The target is a quinol monooxygenase from Planctomycetota, or possibly one domain of it.

Target sequence: MSEQALTVLARVKARAEKLQQVEKTLAGLIGPTRQEPGCITYTLHQSNDDPCVFVFVEVWRSQADLDEHLQKPYLQAFIAEAGELLAEPLDVTLWHEVQP

Starting nanobody, numbered sequentially rather than by an antibody scheme: EVQLQASGGGFVQPGGSLRLSCAASGATFGFYTMGWFRQAPGKEREFVSAILNLGGTTHYYADSVKGRFTISRDNSKNTVYLQMNSLRAEDTATYYCAWKRLGSGRGGYYYWGQGTQVTVSS

Predicted structure:
Amino acid sequence: MSEQALTVLARVKARAEKLQQVEKTLAGLIGPTRQEPGCITYTLHQSNDDPCVFVFVEVWRSQADLDEHLQKPYLQAFIAEAGELLAEPLDVTLWHEVQP
Amino acid sequence: EVQLQASGGGFVQPGGSLRLSCAASGATFGFYTMGWFRQAPGKEREFVSAILNLGGTTHYYADSVKGRFTISRDNSKNTVYLQMNSLRAEDTATYYCAWKRLGSGRGGYYYWGQGTQVTVSS
């Protein structure tokens, strides 16, 4: 049984008074994450409608690679701060690409 | 199958306190979110507070309740508590306990318990 690539949408809503700090913190995850062997895509997007809302669009080689990413110290550091930075819990959903 | 039981609602005067409990039964797997949402009649359900377990544990509060509400978990049980202090009339709502597994599967549907009514009135 072959491993399937996984798409992850991770939605982040910053508290209004923490917006600048959240922007910096989220951007800081990009470099280390893209160096992970299992990371295929890792892009950060800001909502055109609400500047406090961001989404990571991620593609991972496998579930095991995503599980390893979730244990990285830099991600865990962000998770530890998230309660003070974010207005709502991180919303993480998993998807697979539908092929024509 | 996860089942959630919420309890602890009631009537209280403004400035009063209540403590809500939510027990989850069934197997708990991997990473998850567990917490509270509320809904007043004629309004959309809104986020109140949650504990996220995603490799580490963190606590979230909506701005409207931060500093007044405290979420906690009994480490020996799958039970979360919401201590609600300095209650206001606008906190009147049905409070729902919710749970969601993270980092696996498709879709992010919360499992929901039955609500418990909180009424803050003089």

All structures and binding effects described here are computed predictions, not measurements.

The first candidate puts glutamine in place of the binder's His59, a CDR2 residue that only grazes the target's Gly83. It ranks lower than the starting design, which remains the reference, meaning the best design so far. The model cannot place the mutant on the target reliably, and so marginal an original contact does not explain why.

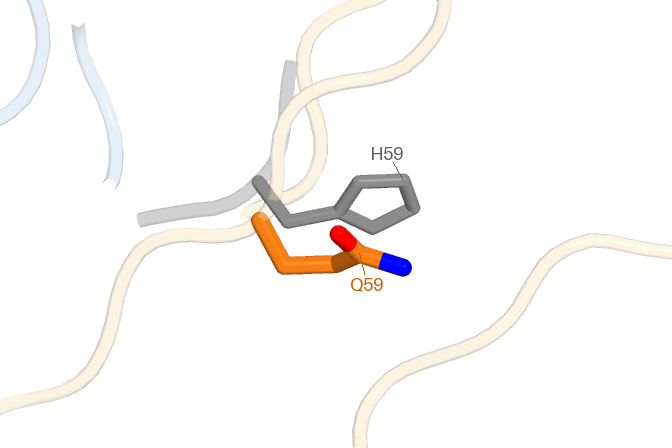
Glutamine in place of His59, with no target residue near enough to draw; close-ups show the old side chain in gray, the new one in orange and target residues in blue. In every panel, a dashed line is a polar contact in that particular model; only those that persist from model to model count as bonds in the text.

The next candidate has tyrosine in place of Phe31, whose ring in CDR1 rests against Leu70 on a target helix. This design outperforms the reference in silico and replaces it. The ring still lies against Leu70, and the tyrosine now also forms a hydrogen bond with the target's Asp67. The added hydroxyl probably suits a spot where a nonpolar patch borders polar side chains.

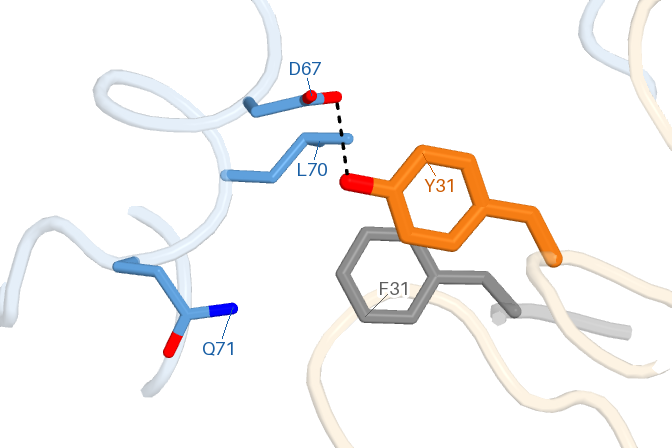
Tyrosine in place of Phe31, with the target's Asp67, Leu70 and Gln71.

In CDR3, asparagine is tried in place of Gly105, which has no consistent contact with the target. The ranking is essentially unchanged, and glycine stays. The asparagine merely brushes the target's Leu94, apparently too lightly to matter.

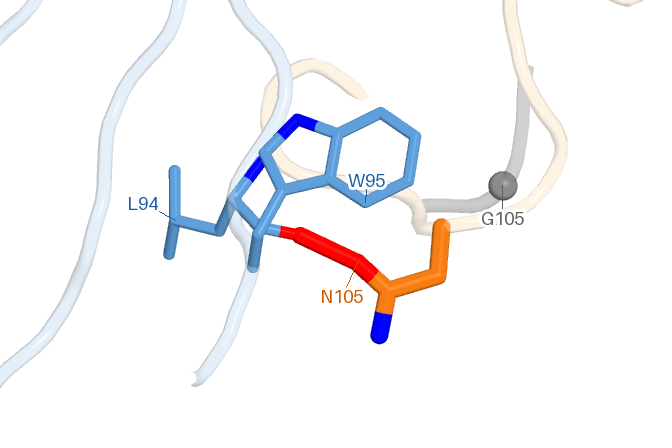
Asparagine in place of Gly105, with the target's Leu94 and Trp95.

Glutamate in place of Thr58 alters a CDR2 residue that hydrogen-bonds to the backbone of the target's Ile79 and sits against Ala82. By the model, this candidate is less likely to bind, and it is set aside. The glutamate gives up both contacts and instead meets the target's Gly83, with a hydrogen bond to its backbone. The short, branched threonine seems to fit this stretch of helix better than a long, charged side chain.

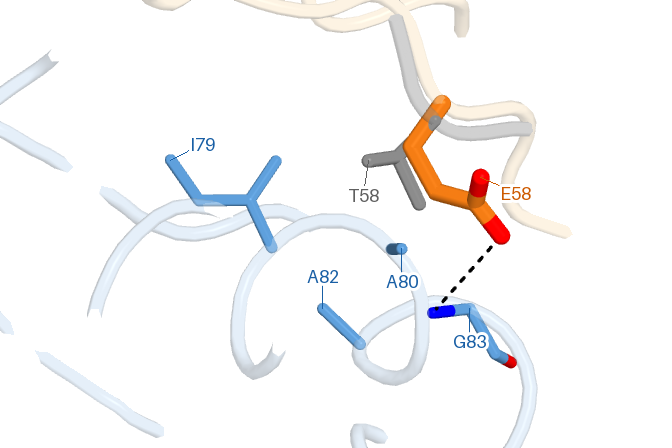
Glutamate in place of Thr58, with the target's Ile79, Ala80, Ala82 and Gly83.

Another CDR2 mutation sets lysine in place of Leu52, which leans on Leu90 in a target loop. The candidate ranks far lower than the reference and is dropped. No dependable model of the complex emerges. A plausible cause is the cost of bringing a charged group into a nonpolar contact, where it would have to shed water.

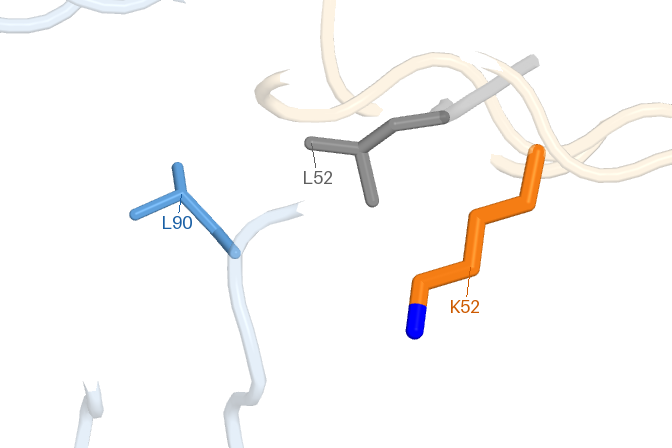
Lysine in place of Leu52, with the target's Leu90.

Tryptophan is then tried in place of Tyr109, a CDR3 residue that makes no lasting contact with the target. The result is markedly inferior by the score, so tyrosine is retained. Tryptophan does not engage the target either, leaving the loss unexplained by the contacts. The larger ring might disturb the shape of the binder's own loop.

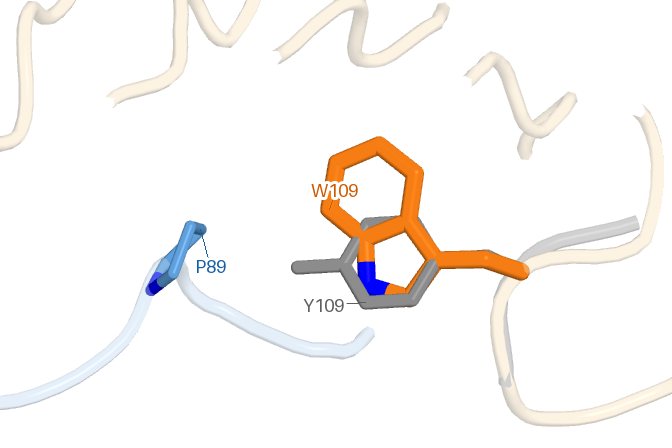
Tryptophan in place of Tyr109, with the target's Pro89.

The following candidate carries methionine in place of Gly103, where CDR3 skims Val92 and Leu94 on a target strand. It is more likely to bind, by the model, and becomes the reference, now with both Tyr31 and Met103. The methionine nestles against the target's Leu66, Leu70 and Val92, while its backbone hydrogen-bonds to that of Val92. A long, flexible, nonpolar side chain appears to fill a space between helix and strand that glycine leaves empty.

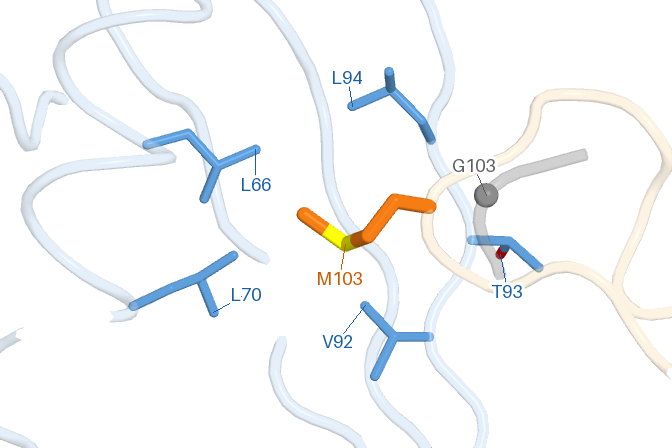
Methionine in place of Gly103, with the target's Leu66, Leu70, Val92, Thr93 and Leu94.

Back in CDR2, tyrosine goes in place of Gly56, which lightly touches the target's Gln76 and Ile79. This candidate underperforms in silico and is not adopted. The ring finds the target's Ala80, but the binder's Leu54 loses contact with Leu70, and Met103 loses both its contact with Leu66 and its backbone bond to Val92. In this setting, accommodating the ring may shift the binder enough to cost more than it adds.

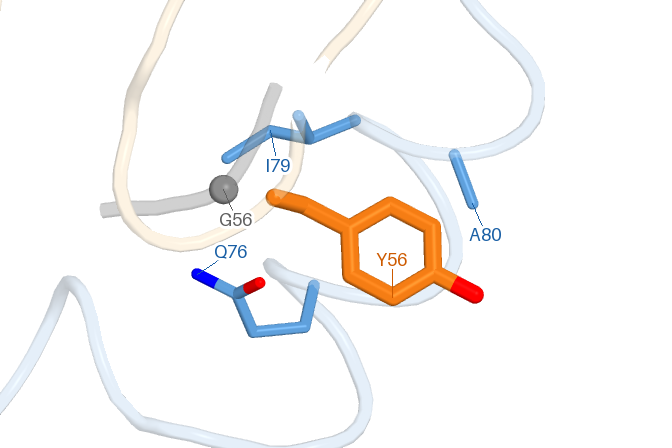
Tyrosine in place of Gly56, with the target's Gln76, Ile79 and Ala80.

Isoleucine in place of Thr33 changes a CDR1 residue lying against the target's Pro89. The design ranks lower, and the reference stands. Isoleucine keeps the proline contact, yet the hydrogen bonds from the binder's Tyr60 and Met103 to the target backbone, at Leu90 and Val92 respectively, disappear. The extra bulk perhaps holds the binder slightly away from this segment.

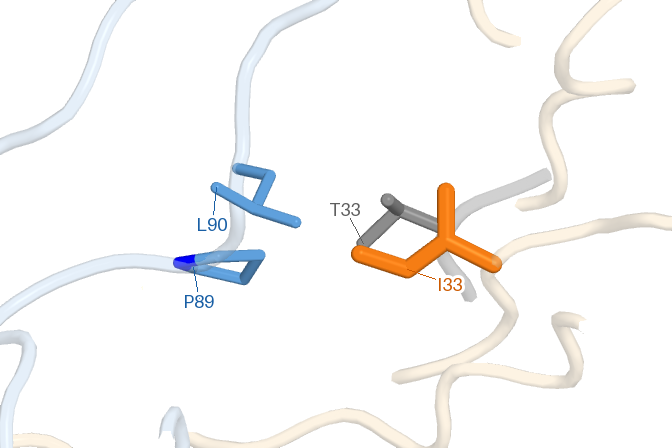
Isoleucine in place of Thr33, with the target's Pro89 and Leu90.

In CDR3, isoleucine is placed at the position of Leu102, which has only glancing contact with the target's Leu90, Asp91 and Val92. The mutation is inferior by the score and is discarded. Isoleucine presses more closely on Val92, and the backbone of the binder's Met103 gains a hydrogen bond to the target's Gln63, but the same Tyr60 and Met103 bonds are lost as with Ile33. Branching next to the backbone may constrain the loop unfavorably.

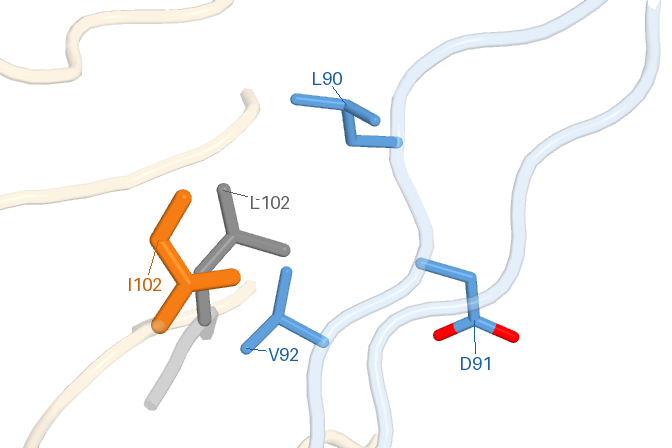
Isoleucine in place of Leu102, with the target's Leu90, Asp91 and Val92.

Lysine is tested in place of Gly105, which in the current reference just reaches the target's Leu94. The two designs rank about equally, and the reference is kept. Lysine only skirts the target's Leu6 and Leu94. Together with the asparagine result, this suggests a peripheral position where a polar side chain neither helps nor hinders.

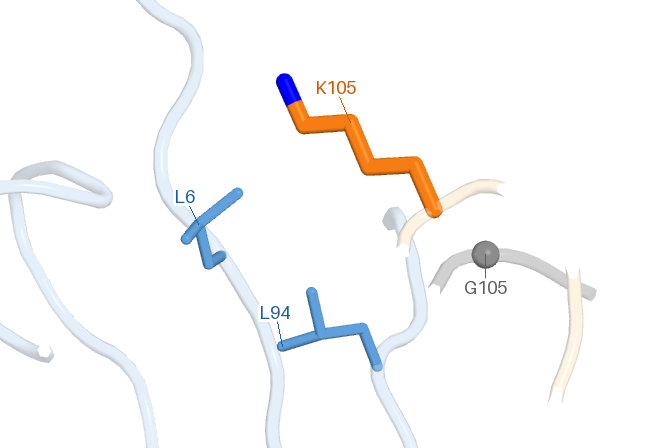
Lysine in place of Gly105, with the target's Leu6 and Leu94 and the old binder overlaid on the new pose.

The next candidate combines alanine in place of Leu52, tyrosine in place of Gly56 and methionine in place of Leu102. In the reference, Leu52 rests on the target's Pro89 and Leu90, Gly56 grazes Gln76 and Ile79, and Leu102 lies loosely along Leu90, Asp91 and Val92. The combination ranks higher, and all three mutations join Tyr31 and Met103 in the new reference.

Ala52 withdraws from the target, Tyr56 covers the target's Ile79 and Ala80, and Met102 settles against Val92. Elsewhere, the binder's Tyr31 gains a hydrogen bond to Gln71, Phe47 gains contact with Glu88, and the Met103 backbone bonds to Gln63. The contact of the binder's Leu54 with Leu70 is lost, as are the Tyr60 and Met103 bonds to the target backbone, so these are evidently dispensable in this pose. No single mutation can take the credit. Since Tyr56 alone is unfavorable, its effect seems to depend on context, and the smaller residue at 52 may let the binder settle in a way that suits the ring.

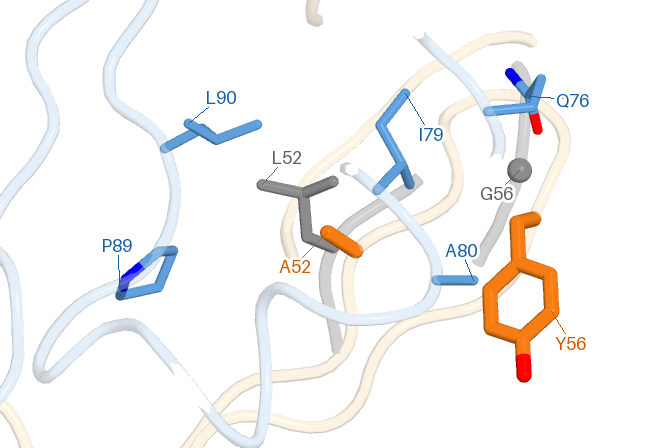
Tyrosine in place of Gly56 and alanine in place of Leu52, with the target's Gln76, Ile79, Ala80, Pro89 and Leu90.

Serine in place of Gly30 modifies a CDR1 position that stays clear of the target. The model rates this candidate less likely to bind, so glycine remains. Serine makes no regular contact either. The binder's Met103 picks up the target's Leu94 but loses its bond to Gln63, and Tyr31 loses its bond to Gln71. The effect looks indirect, perhaps because glycine permits a backbone shape that positions the neighboring tyrosine.

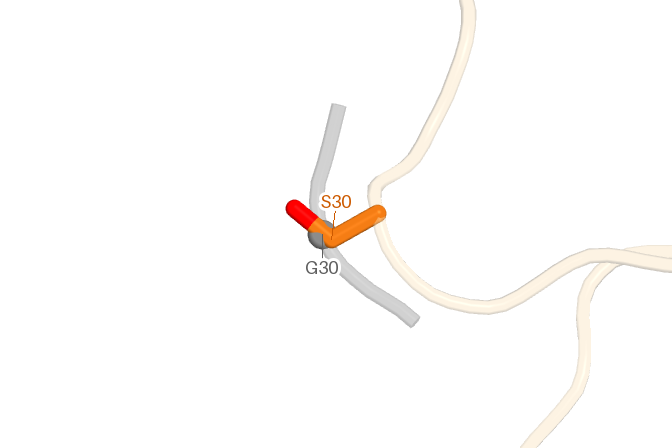
Serine in place of Gly30, with no target residue near enough to draw.

Asparagine is next tried in place of Thr58, which still bonds to the backbone of the target's Ile79 and touches Ala82. It underperforms by a wide margin in silico and is rejected. Asparagine preserves the Ile79 bond and both touches and hydrogen-bonds to the target's Gly83, while the binder's Ala50 gains contact with Pro89. Like glutamate, however, it leaves Ala82. Threonine's compact fit therefore seems more valuable than added hydrogen bonding, although the contacts hardly account for so large a drop.

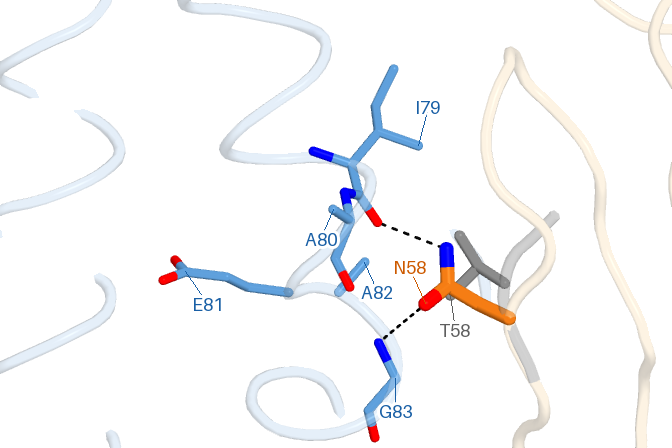
Asparagine in place of Thr58, with the target's Ile79 through Gly83.

A further candidate has phenylalanine in place of Tyr31, leucine in place of Met102 and valine in place of Met103. Tyr31 contacts the target's Leu70 and Gln71, Met102 touches Val92, and Met103 lies against Leu66, Leu70 and Val92 with a backbone bond to Gln63. This design ranks lower, and none of its mutations is kept. Phe31 and Leu102 preserve the nonpolar contacts, but the Gln71 bond is gone, and Val103 only brushes the target's Gln63 and Leu94. The missing hydroxyl and the shorter reach at 103 are both plausible causes, consistent with the earlier single mutations, but their shares cannot be separated.

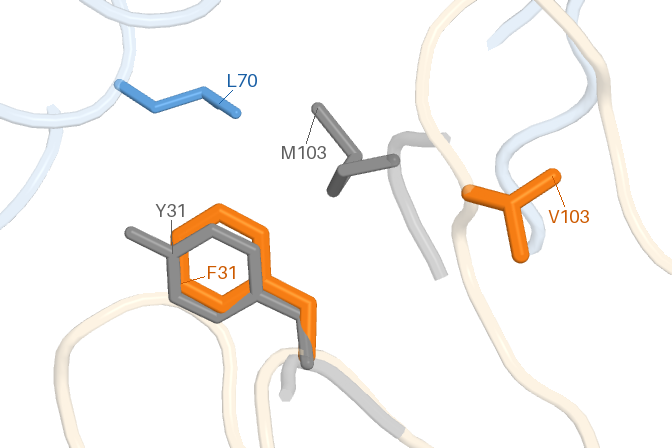
Valine in place of Met103 and phenylalanine in place of Tyr31, with the target's Leu70 and the old binder overlaid on the new pose.

Tryptophan in place of Tyr56 is then combined with serine in place of Lys100 and leucine in place of Met103. Tyr56 rests on the target's Ile79 and Ala80, Lys100 in CDR3 forms a salt bridge with Asp91, and Met103 contacts Gln63, Leu66, Leu70 and Val92. By the model, the candidate is much less likely to bind, and the reference holds. Its position on the target is too uncertain for contacts to be assigned. Serine cannot supply the lysine's charge, but the larger ring or the branched leucine could equally be responsible.

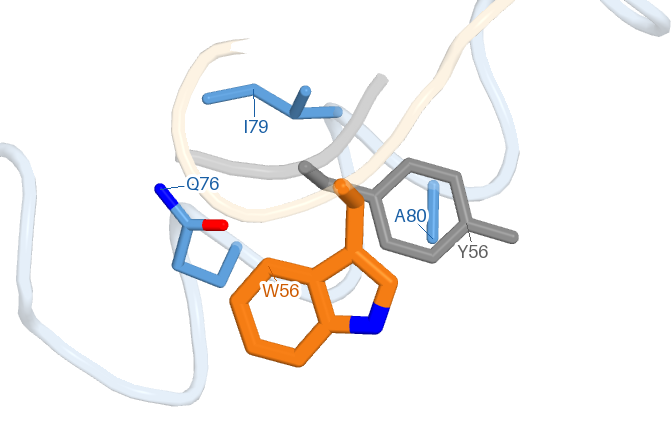
Tryptophan in place of Tyr56, with the target's Gln76, Ile79 and Ala80 and the variant overlaid on the earlier design's pose.

Another combination brings isoleucine in place of Tyr31, glutamine in place of Ser104 and alanine in place of Gly108. Tyr31 engages the target's Leu70 and Gln71, whereas in CDR3 Ser104 just reaches Gln63 and Leu94, and Gly108 skims Val92 and Thr93. The design is far inferior by the score and is not carried forward. Ile31 falls out of contact, and Gln104 and Ala108 remain marginal. The binder's Tyr32 gains a bond to the backbone of the target's Val92 and Met102 gains contact with Leu94, but Met103 parts from Gln63, Leu66 and Leu70. Losing hold of this helix through both CDR1 and CDR3 probably explains the decline, though no one mutation can be blamed.

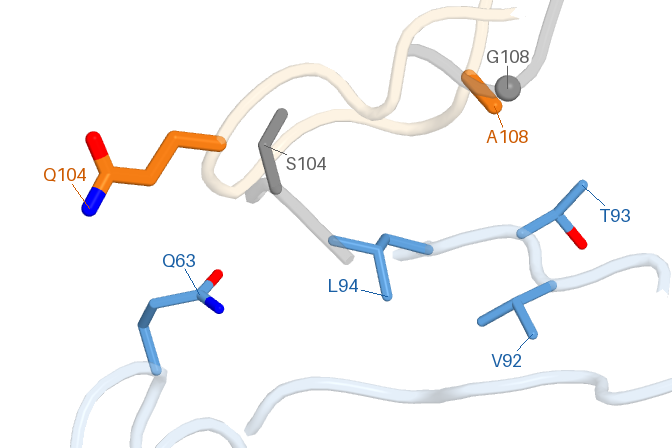
Alanine in place of Gly108 and glutamine in place of Ser104, with the target's Gln63, Val92, Thr93 and Leu94.

The best design overall differs from the start by Tyr31, Ala52, Tyr56, Met102 and Met103. It ranks far higher than the starting nanobody, and its interface is predicted with confidence.

Final sequence: EVQLQASGGGFVQPGGSLRLSCAASGATFGYYTMGWFRQAPGKEREFVSAIANLGYTTHYYADSVKGRFTISRDNSKNTVYLQMNSLRAEDTATYYCAWKRMMSGRGGYYYWGQGTQVTVSS

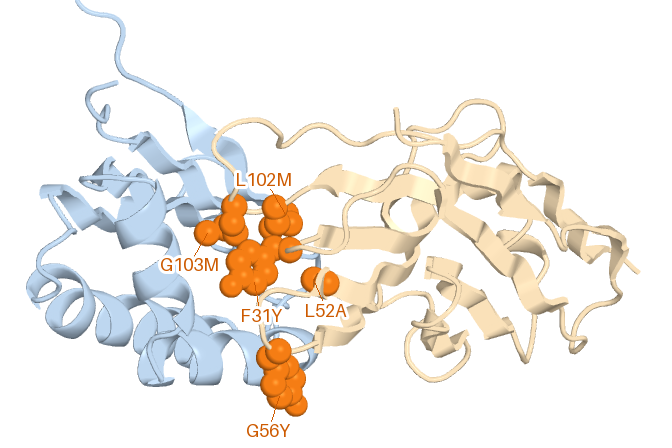
The final complex, with the target in pale blue, the binder in pale orange and the side chains that differ from the start as orange spheres.

For this target, the predictions favor nonpolar contact bordered by well-placed polar groups. The clearest gains come from binder position 31, where tyrosine offers a ring to the target's Leu70 and a hydroxyl to nearby polar residues, and from position 103, where methionine reaches Leu66, Leu70 and Val92. Along the target's helix from Gln76 to Gly83, the binder's Leu54 and Thr58 hold Ile79, and threonine is preferred to both replacements tried. Tyr56 adds contact there but is favored only in the company of Ala52 and Met102.

The modelled interface also rests on the binder's Thr33, Phe47 and Tyr60 around the target's Pro89, on a backbone bond from Tyr61 to the target's Arg15, and on salt bridges from the binder's Asp63, Lys66 and Lys100 to Arg15, Glu84 and Asp91, respectively. Of these binder residues, only Thr33 is tested on its own. Binder position 105 tolerates asparagine or lysine without benefit. The predictions argue against lysine at 52, isoleucine at 33 or 102, and combinations that pull residues 31 and 103 away from the target's Leu70. They also favor keeping the binder's Gly30, His59 and Tyr109, where the replacements tried rank lower even though these residues make little or no direct contact.